Designing a nanobody against a Bacteroidota thioredoxin family protein

The target is a thioredoxin family protein from Bacteroidota, possibly a single domain of it. The site is mostly loops, with some helix, and mixes aromatic and charged side chains.

Target sequence: MRYFIPLLLGVVLCMSAAWRTDFAQAKTDAAKQHKYIILKFSGSDWCIPCIRMKKKIFDQEVFQQYAKEKLILVNADFPRQKKNMPAEDVIKANDALAEQYNKSGHFPLTLLLDAEGKILKTWDGYKDMTPEEFVKEIKGVLHE

Starting nanobody: EVQLVESGGGLVQAGGSLRLSCVASGITFKRVHMAWYRQPPGNERDWVATIMAGFIGYADSVKGRFTVSRDNAKNTLYLQMNSLEPEDTATYYCWDMIRKIWGQGTLVTVSS

Computed backbone of the complex, before any changes:
């Protein structure tokens, strides 16, 4: 009975929610799957609180398990270094998202949206917060 | 060491125009992540405008009157201020988002 235990464990470990760049498709998927959207604005190679929030909240299993069930995750990244620049169409899409949702250019900025892109909750910046506390705030907004 | 120096402030009549400059030293502009803020006398700093890559955003109170632009060869960010009102009276600061530094500020006084 050697071949079905290792394969099942590998699949479970790879089932985390992925951060996407296509917001238009994310809205379509959120509507179809009855999910909400987390849209975050990050500076992956310069924004220390963005990096800390990723490590302390978004990478943690508590958040990832909740996100897999309830959320579509979208990352609008604004790197500084040429080597970290995404493709031109992603740059244009991220610029359009900033014009709509982050005109003042706050980093990190995290939004909870419905499937139509309506803002339900805003986290401007990052203060020390556990992933459990963050999920609890989402649940409170969603009346769960 | 990177420094930001604002200039171009002064006294202007209501309805007038000013152009502010923010010169960055010690860096080369490649992708600009910068903002303009202002601090009215006795008040907190208020956001005015932001420039990020191809995006430029404005506070509602200045939209249509103020324009941000840049000259990468001179490492300079500009704020063109038209149709100035007395409520625009403030010290204006530029802000580098990446390096987390403020300039020294330049005073704009709009008389009625």
């Amino acid at each position: 009975m050697r071949y079905f235990i290792p394969l099942l464990l590998g699949v479970v470990l790879c089932m985390s929610a992925a951060w996407r760049t296509d917001f238009a498709q994310a809205k379509t998927d959120a509507a179809k799957q009855h999910k909400y959207i987390i849209l975050k604005f990050s500076g992956s190679d310069w924004c220390i609180p963005c990096i800390r929030m990723k490590k302390k909240i978004f990478d943690q299993e508590v958040f990832q398990q909740y996100a897999k069930e309830k959320l579509i995750l979208v990352n609008a990244d604004f790197p500084r270094q040429k080597k970290n620049m995404p493709a031109e169409d992603v740059i244009k899409a991220n610029d359009a998202l900033a014009e709509q949702y982050n005109k003042s250019g706050h980093f990190p900025l995290t939004l909870l949206l419905d499937a139509e892109g309506k803002i339900l909750k805003t986290w401007d910046g990052y203060k020390d917060m556990t992933p459990e506390e963050f999920v609890k705030e989402i649940k409170g907004v969603l009346h769960e | 060491e990177v420094q930001l120096v604002e200039s171009g402030g002064g006294l202007v009549q209501a309805g007038g125009s000013l152009r502010l400059s923010c010169v960055a030293s010690g860096i080369t502009f490649k992708r600009v992540h910068m903002a303009w803020y202002r601090q009215p006398p006795g008040n907190e700093r208020d956001w005015v405008a932001t420039i990020m890559a191809g995006f430029i955003g404005y506070a509602d109170s200045v939209k249509g009157r103020f324009t941000v632009s840049r000259d990468n060869a001179k490492n300079t960010l500009y704020l063109q201020m038209n149709s100035l009102e007395p409520e625009d009276t403030a010290t204006y600061y530029c802000w580098d988002m990446i390096r987390k530094i403020w300039g020294q500020g330049t005073l704009v006084t709009v008389s009625s």

Numbering runs sequentially along each chain, with no antibody scheme. Every structure and outcome here is computed, so statements about binding are predictions rather than measurements.

At the start, the binder's CDR2 covers much of the site, including the target's Phe78, Phe107 and the helix around Ala98. CDR1 touches the target's Met85, and CDR3 meets its Trp46 and Arg80. Each candidate mutates the best design so far and is compared with it.

1. Q: What happens with asparagine in place of both Arg31 and Gly57, and arginine in place of Ile98? A: Predicted affinity falls. With no reliable pose, only the old contacts offer clues. In CDR3, Ile98 rests against the target's Trp46 and Arg80, where another positive charge may be repelled. CDR1 also gives up the arginine touching the target's Met85.

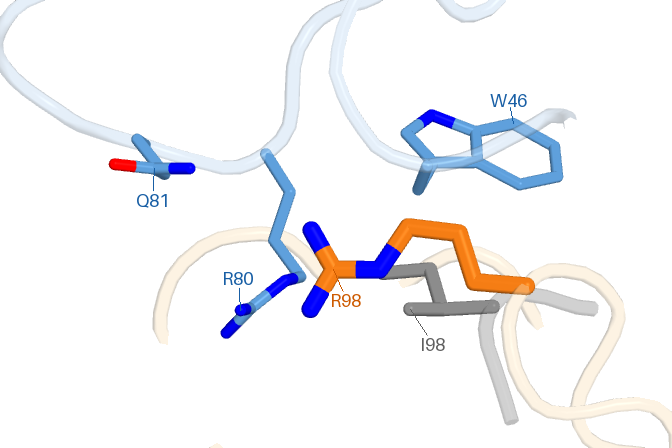
Arginine in place of Ile98, overlaid on the earlier pose near target Trp46 and Arg80, with the old side chain gray, the new orange and target residues blue. These views use one predicted model apiece and draw its polar contacts as dashes; the text counts only contacts that most of the models share.

2. Q: How about aspartate in place of Phe55, isoleucine in place of Met97 and proline in place of Ile98? A: This is expected to be a weaker binder, and its placement is uncertain. Phe55, in CDR2, lies across the target's Asp95, Ala98, Glu99 and Lys103. Aspartate would put negative charge beside two acids, though the CDR3 mutations may also contribute.

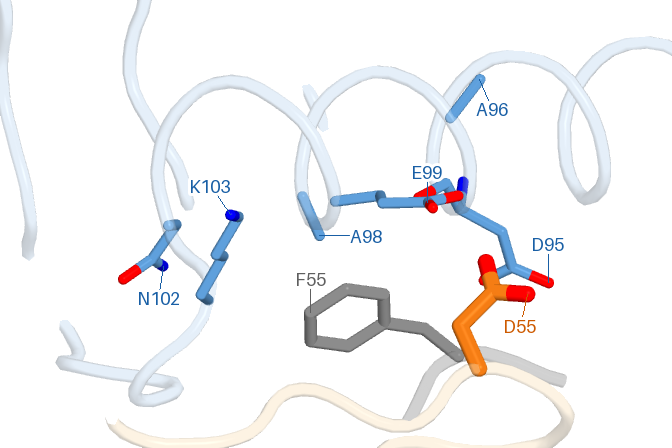
Aspartate in place of Phe55, overlaid near target Asp95, Glu99 and Lys103.

3. Q: What does leucine in place of Gly54 do? A: The modelled interface deteriorates, leaving no dependable pose. This CDR2 glycine only grazes the target's Asp95. Leucine may crowd that spot or restrict a backbone shape that glycine allows.

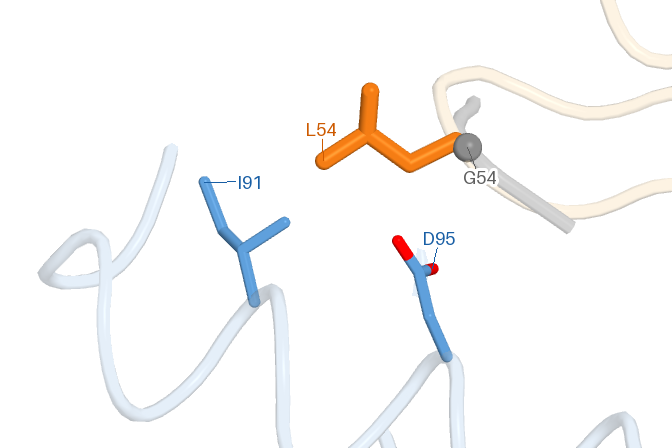
Leucine in place of Gly54, overlaid near target Ile91 and Asp95.

4. Q: And leucine in place of Arg31, with valine in place of Thr50? A: The candidate is less likely to bind, by the model, which cannot place it firmly. Thr50 hydrogen-bonds to the backbone of the target's Ser104, and valine, though similar in shape, lacks the hydroxyl. Arg31's contact with target Met85 is also at stake.

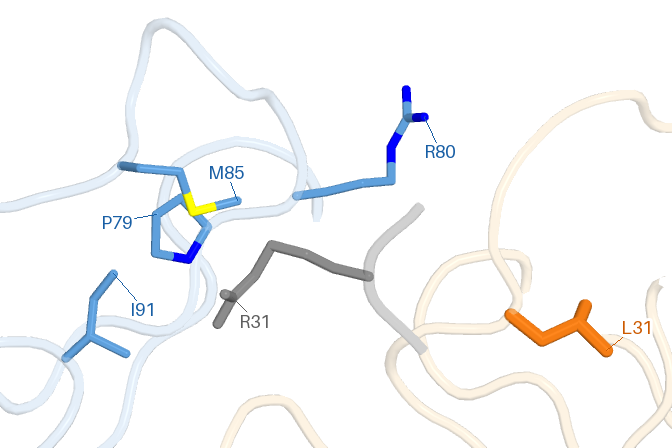
Leucine in place of Arg31, overlaid near target Arg80 and Met85.

5. Q: What about aspartate in place of Gly54 and serine in place of both Phe55 and Ile98? A: Predicted affinity drops, and no clear pose emerges. Two hydrophobic side chains that touch the target become small and polar, while a new acid may repel the target's Asp95. Their effects cannot be separated.

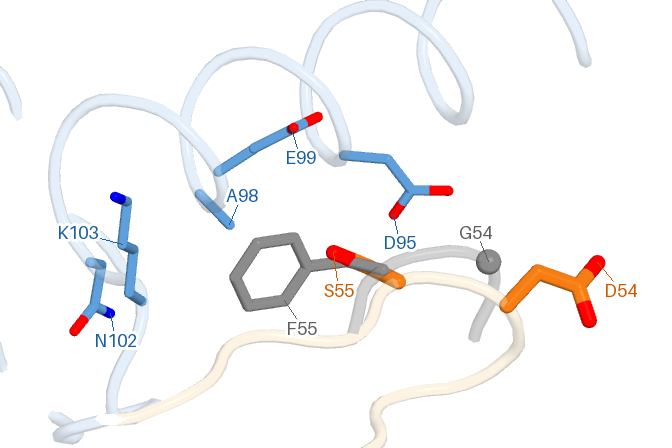
Serine in place of Phe55 and aspartate in place of Gly54, overlaid near target Asp95 and Glu99.

6. Q: What comes of phenylalanine in place of Met52? A: Predicted affinity rises sharply, and the mutation is kept. The ring retains methionine's contacts with the target's Phe78, Gly105 and Phe107 and adds Ala98, probably filling this aromatic patch more fully. An unfavorable approach between binder Lys63 and target Lys103 also disappears.

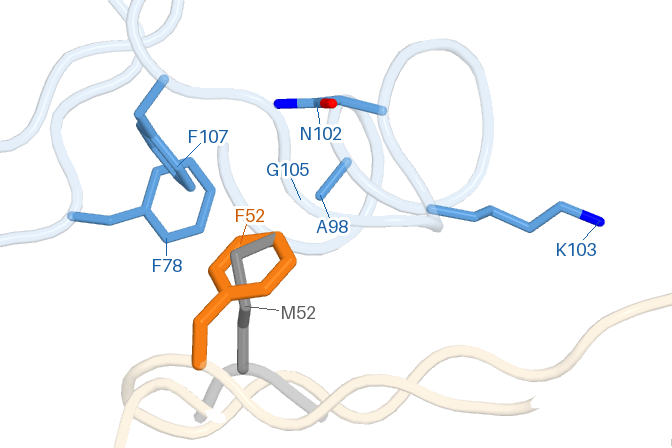
Phenylalanine in place of Met52, with target Phe78, Ala98, Gly105 and Phe107.

7. Q: How does isoleucine in place of Met97 fare alone? A: It is expected to be a much weaker binder. Met97 now sits against the target's Gly105 and Phe107, whereas isoleucine only brushes them and Ser104. The shorter, branched side chain seems to lack the reach in this setting.

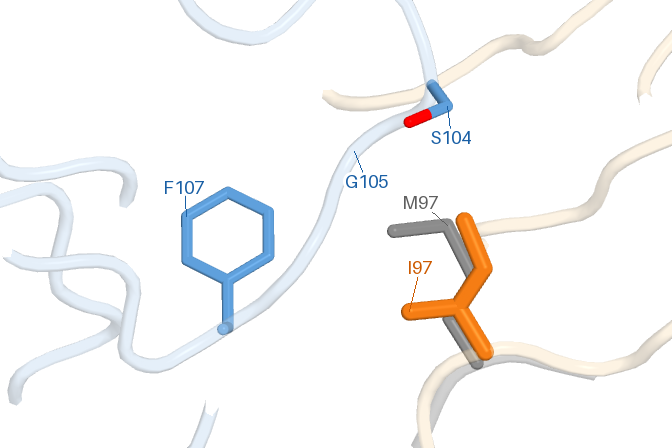
Isoleucine in place of Met97, with target Ser104, Gly105 and Phe107.

8. Q: What follows from tryptophan in place of Arg31, asparagine in place of Phe52 and glycine in place of Tyr58? A: The modelled interface deteriorates badly, with no trustworthy pose. Asparagine probably cannot cover the target's Phe78 and Phe107 as a ring does. The candidate also replaces Arg31, now against target Arg80 and Met85, and Tyr58, which skims target Lys103.

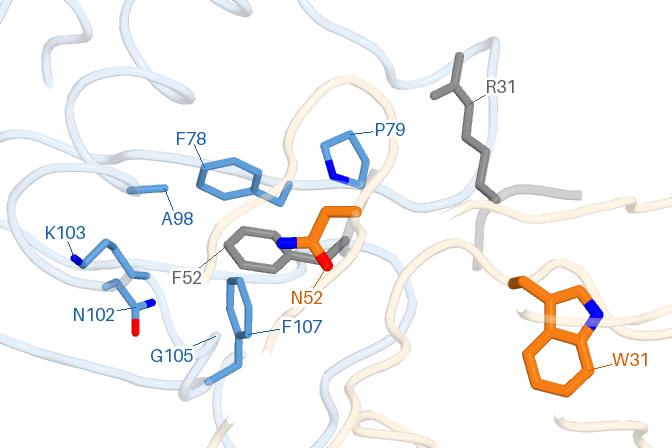
Asparagine in place of Phe52 and tryptophan in place of Arg31, overlaid near target Phe78, Pro79 and Phe107.

9. Q: What about alanine in place of Val32 and tyrosine in place of Phe52? A: The modelled interface improves, and both mutations carry forward. Tyrosine keeps all of phenylalanine's contacts and adds a hydrogen bond to the backbone of the target's Asn102. That is a plausible cause, but position 32, which makes no lasting target contact, could act indirectly.

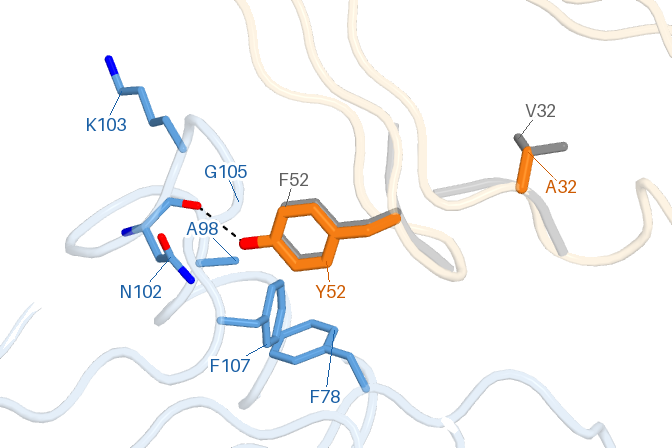
Tyrosine in place of Phe52 and alanine in place of Val32, with target Phe78, Asn102 and Phe107.

10. Q: What does proline in place of His33 do? A: Predicted affinity falls steeply, and the pose becomes uncertain. His33, in CDR1, both touches and hydrogen-bonds to the target's Trp46. Proline gives up that bond and constrains the backbone, which the surrounding residues in this design may not accommodate.

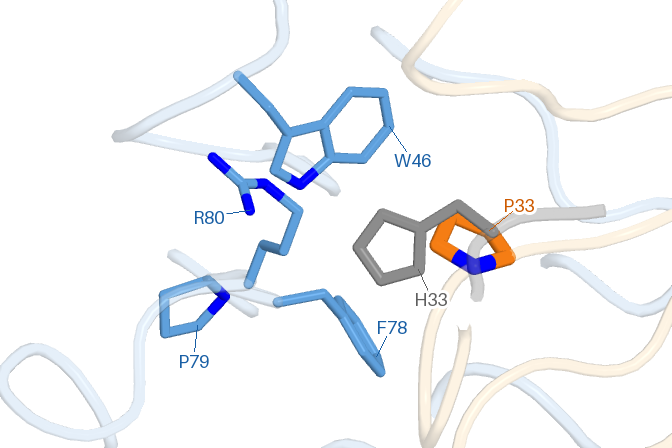
Proline in place of His33, with target Trp46, Phe78 and Arg80.

11. Q: And alanine in place of Phe55? A: By the model, the candidate is far less likely to bind and has no settled pose. A methyl group presumably cannot replace the ring's broad contact with the target's Asp95, Ala98, Glu99 and Lys103.

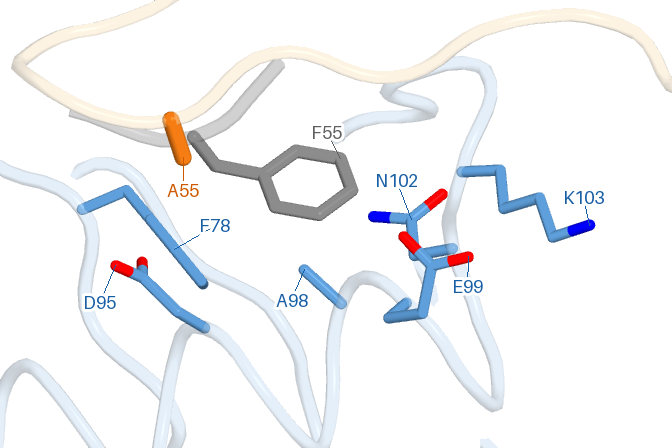
Alanine in place of Phe55, overlaid near target Asp95, Ala98, Glu99 and Lys103.

12. Q: How about glutamine in place of Gly57 and leucine in place of Ile98? A: A much weaker binder is expected, without a reliable pose. Glutamine adds bulk where glycine just reaches the target's Lys103, and leucine changes the shape facing its Trp46 and Arg80. These contacts do not readily explain so large a loss.

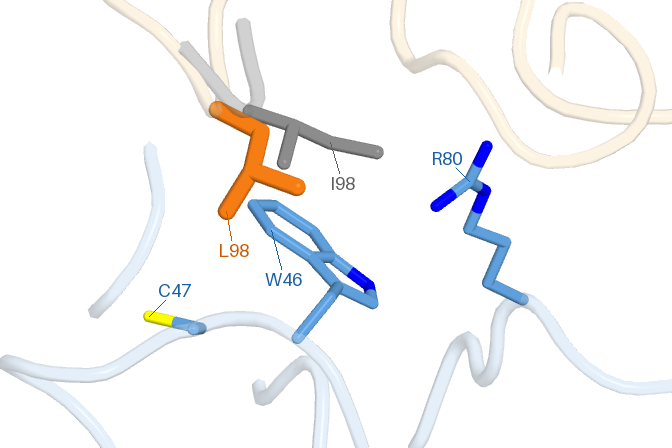
Leucine in place of Ile98, overlaid near target Trp46 and Arg80.

13. Q: What happens with proline in place of His33, isoleucine in place of Met97 and serine in place of Ile98? A: Predicted affinity rises, and all three mutations are kept. Each new residue touches the target's Trp46, with position 97 moving over from target Gly105. Ser98 gives up the contact with target Arg80, while binder Lys30 gains a backbone hydrogen bond to it and binder Arg31 trades target Met85 for Lys82. Pro33 and Ile97 each lowered predicted affinity alone, so the loops seem to repack jointly.

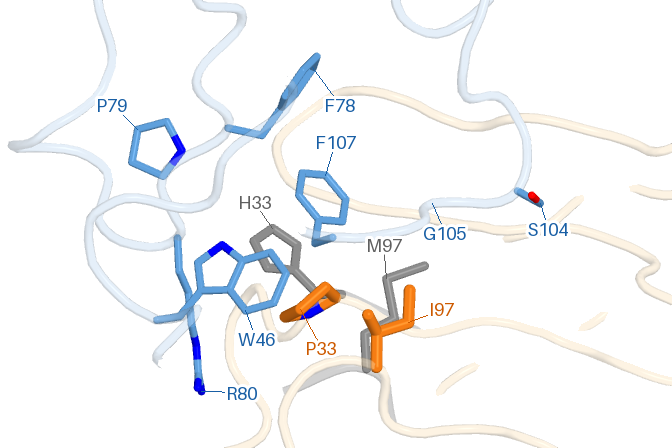
Proline in place of His33 and isoleucine in place of Met97, with target Trp46, Arg80 and Gly105.

14. Q: What about proline in place of Thr28? A: Predicted affinity is about the same, and threonine stays. Both residues hydrogen-bond to the target's Arg80 through their backbone, so this CDR1 side chain appears to matter little.

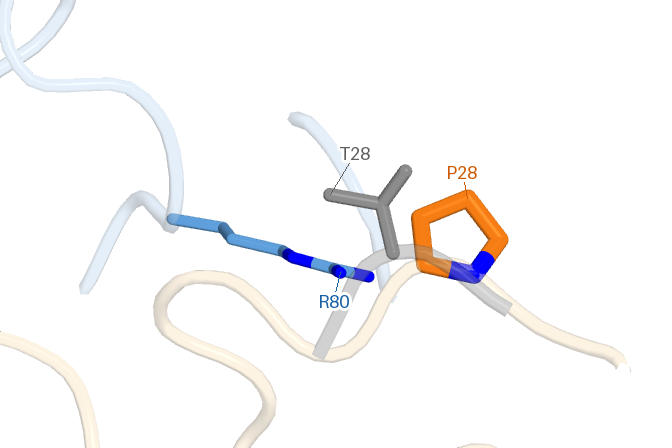
Proline in place of Thr28, with target Arg80.

15. Q: How does alanine in place of Phe55 fare in the current design? A: The modelled interface deteriorates greatly. Of the ring's four target partners, alanine keeps only Asp95. The binder's Lys30 and Arg31 also lose their hold on target Arg80, suggesting a shifted pose. New hydrogen bonds from binder Thr50 and Gly54 to target Lys103 and Asp95, respectively, do not compensate.

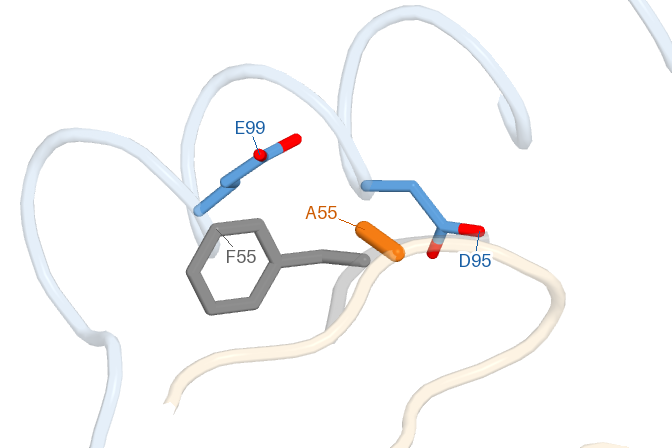
Alanine in place of Phe55, with the old binder overlaid on the new pose near target Asp95 and Glu99.

16. Q: What comes of isoleucine in place of Pro33, asparagine in place of Tyr52 and glutamine in place of Ile97? A: Predicted affinity drops heavily, and the model finds no convincing pose. The ring against the target's Phe78 and Phe107 is removed, and two residues touching its Trp46 change. Either disruption could be responsible.

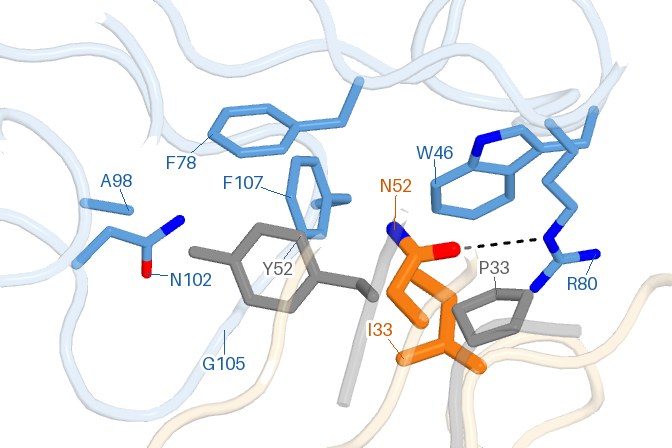
Asparagine in place of Tyr52 and isoleucine in place of Pro33, with target Trp46, Phe78 and Phe107.

17. Q: And alanine in place of Thr50, with lysine in place of Phe55? A: This is expected to be a far weaker binder, with its placement unresolved. Alanine cannot make threonine's hydrogen bond to the target's Ser104. Lysine might pair with target Asp95 or Glu99, but it sacrifices the ring and could repel target Lys103.

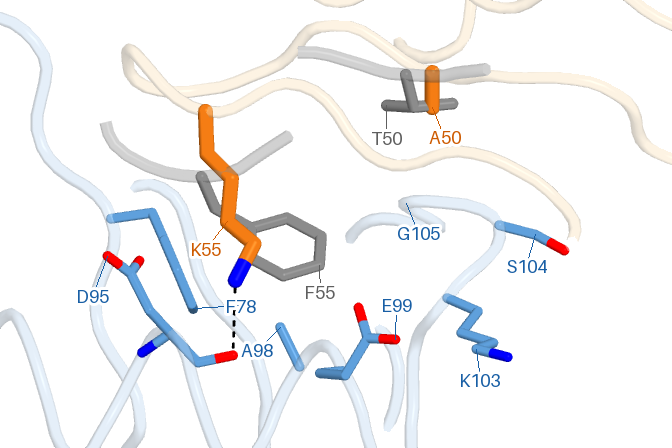
Lysine in place of Phe55 and alanine in place of Thr50, with target Asp95, Glu99, Lys103 and Ser104.

18. Q: What about valine in place of Lys30, methionine in place of Phe55 and lysine in place of Gly57? A: The candidate is much less likely to bind, by the model, and lacks a firm pose. Methionine is hydrophobic but has no flat face, and Lys57 could repel the target's Lys103. Valine might also disturb the backbone hydrogen bond from position 30 to target Arg80.

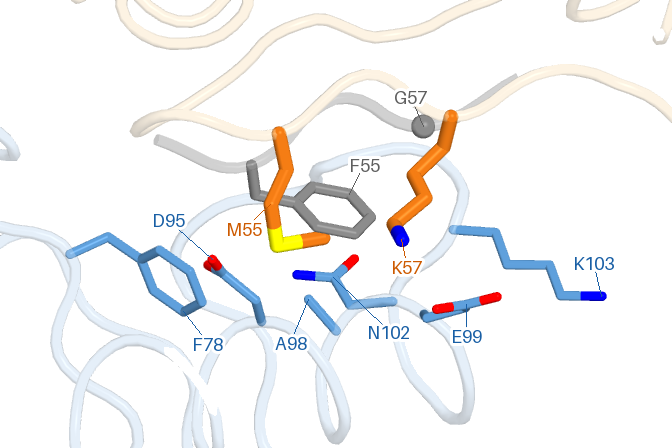
Methionine in place of Phe55 and lysine in place of Gly57, with target Asp95, Glu99 and Lys103.

The best design overall is candidate 13, carrying Ala32, Pro33, Tyr52, Ile97 and Ser98. Its interface is modelled with confidence, and it is expected to be a much stronger binder than the start.

Final sequence: EVQLVESGGGLVQAGGSLRLSCVASGITFKRAPMAWYRQPPGNERDWVATIYAGFIGYADSVKGRFTVSRDNAKNTLYLQMNSLEPEDTATYYCWDISRKIWGQGTLVTVSS

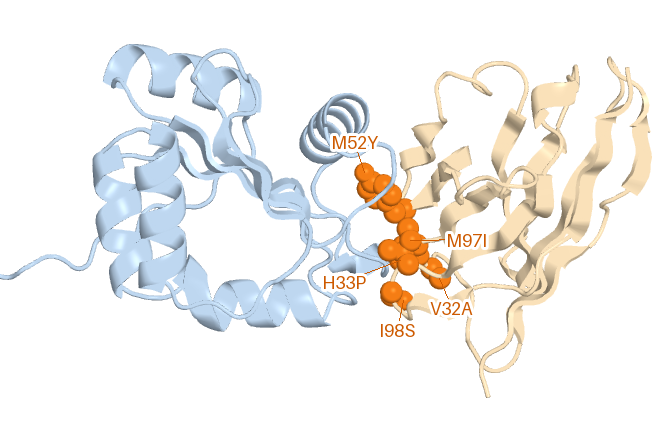
The final complex, with the target pale blue, the binder pale orange and side chains that differ from the start as orange spheres.

For this target, the predictions favor two aromatic side chains in the binder's CDR2. Position 52 suits a ring against the target's Phe78 and Phe107, with tyrosine also reaching the backbone of target Asn102. Position 55 suits phenylalanine across the target's Asp95, Ala98, Glu99 and Lys103. Thr50's hydroxyl and the glycines at 54 and 57 look worth keeping, though of these only Gly54 is tested alone.

Around the target's Trp46, the predictions favor the binder's Pro33, Ile97 and Ser98 as a set, while CDR1 holds target Arg80 largely through backbone hydrogen bonds. The framework's Asp60 and Lys63 form salt bridges with target Lys103 and Glu99, respectively, although their value is untested.

The predictions argue against shrinking or charging position 55, putting asparagine at 52, adding bulk at 54 or 57, and introducing Pro33 or Ile97 alone.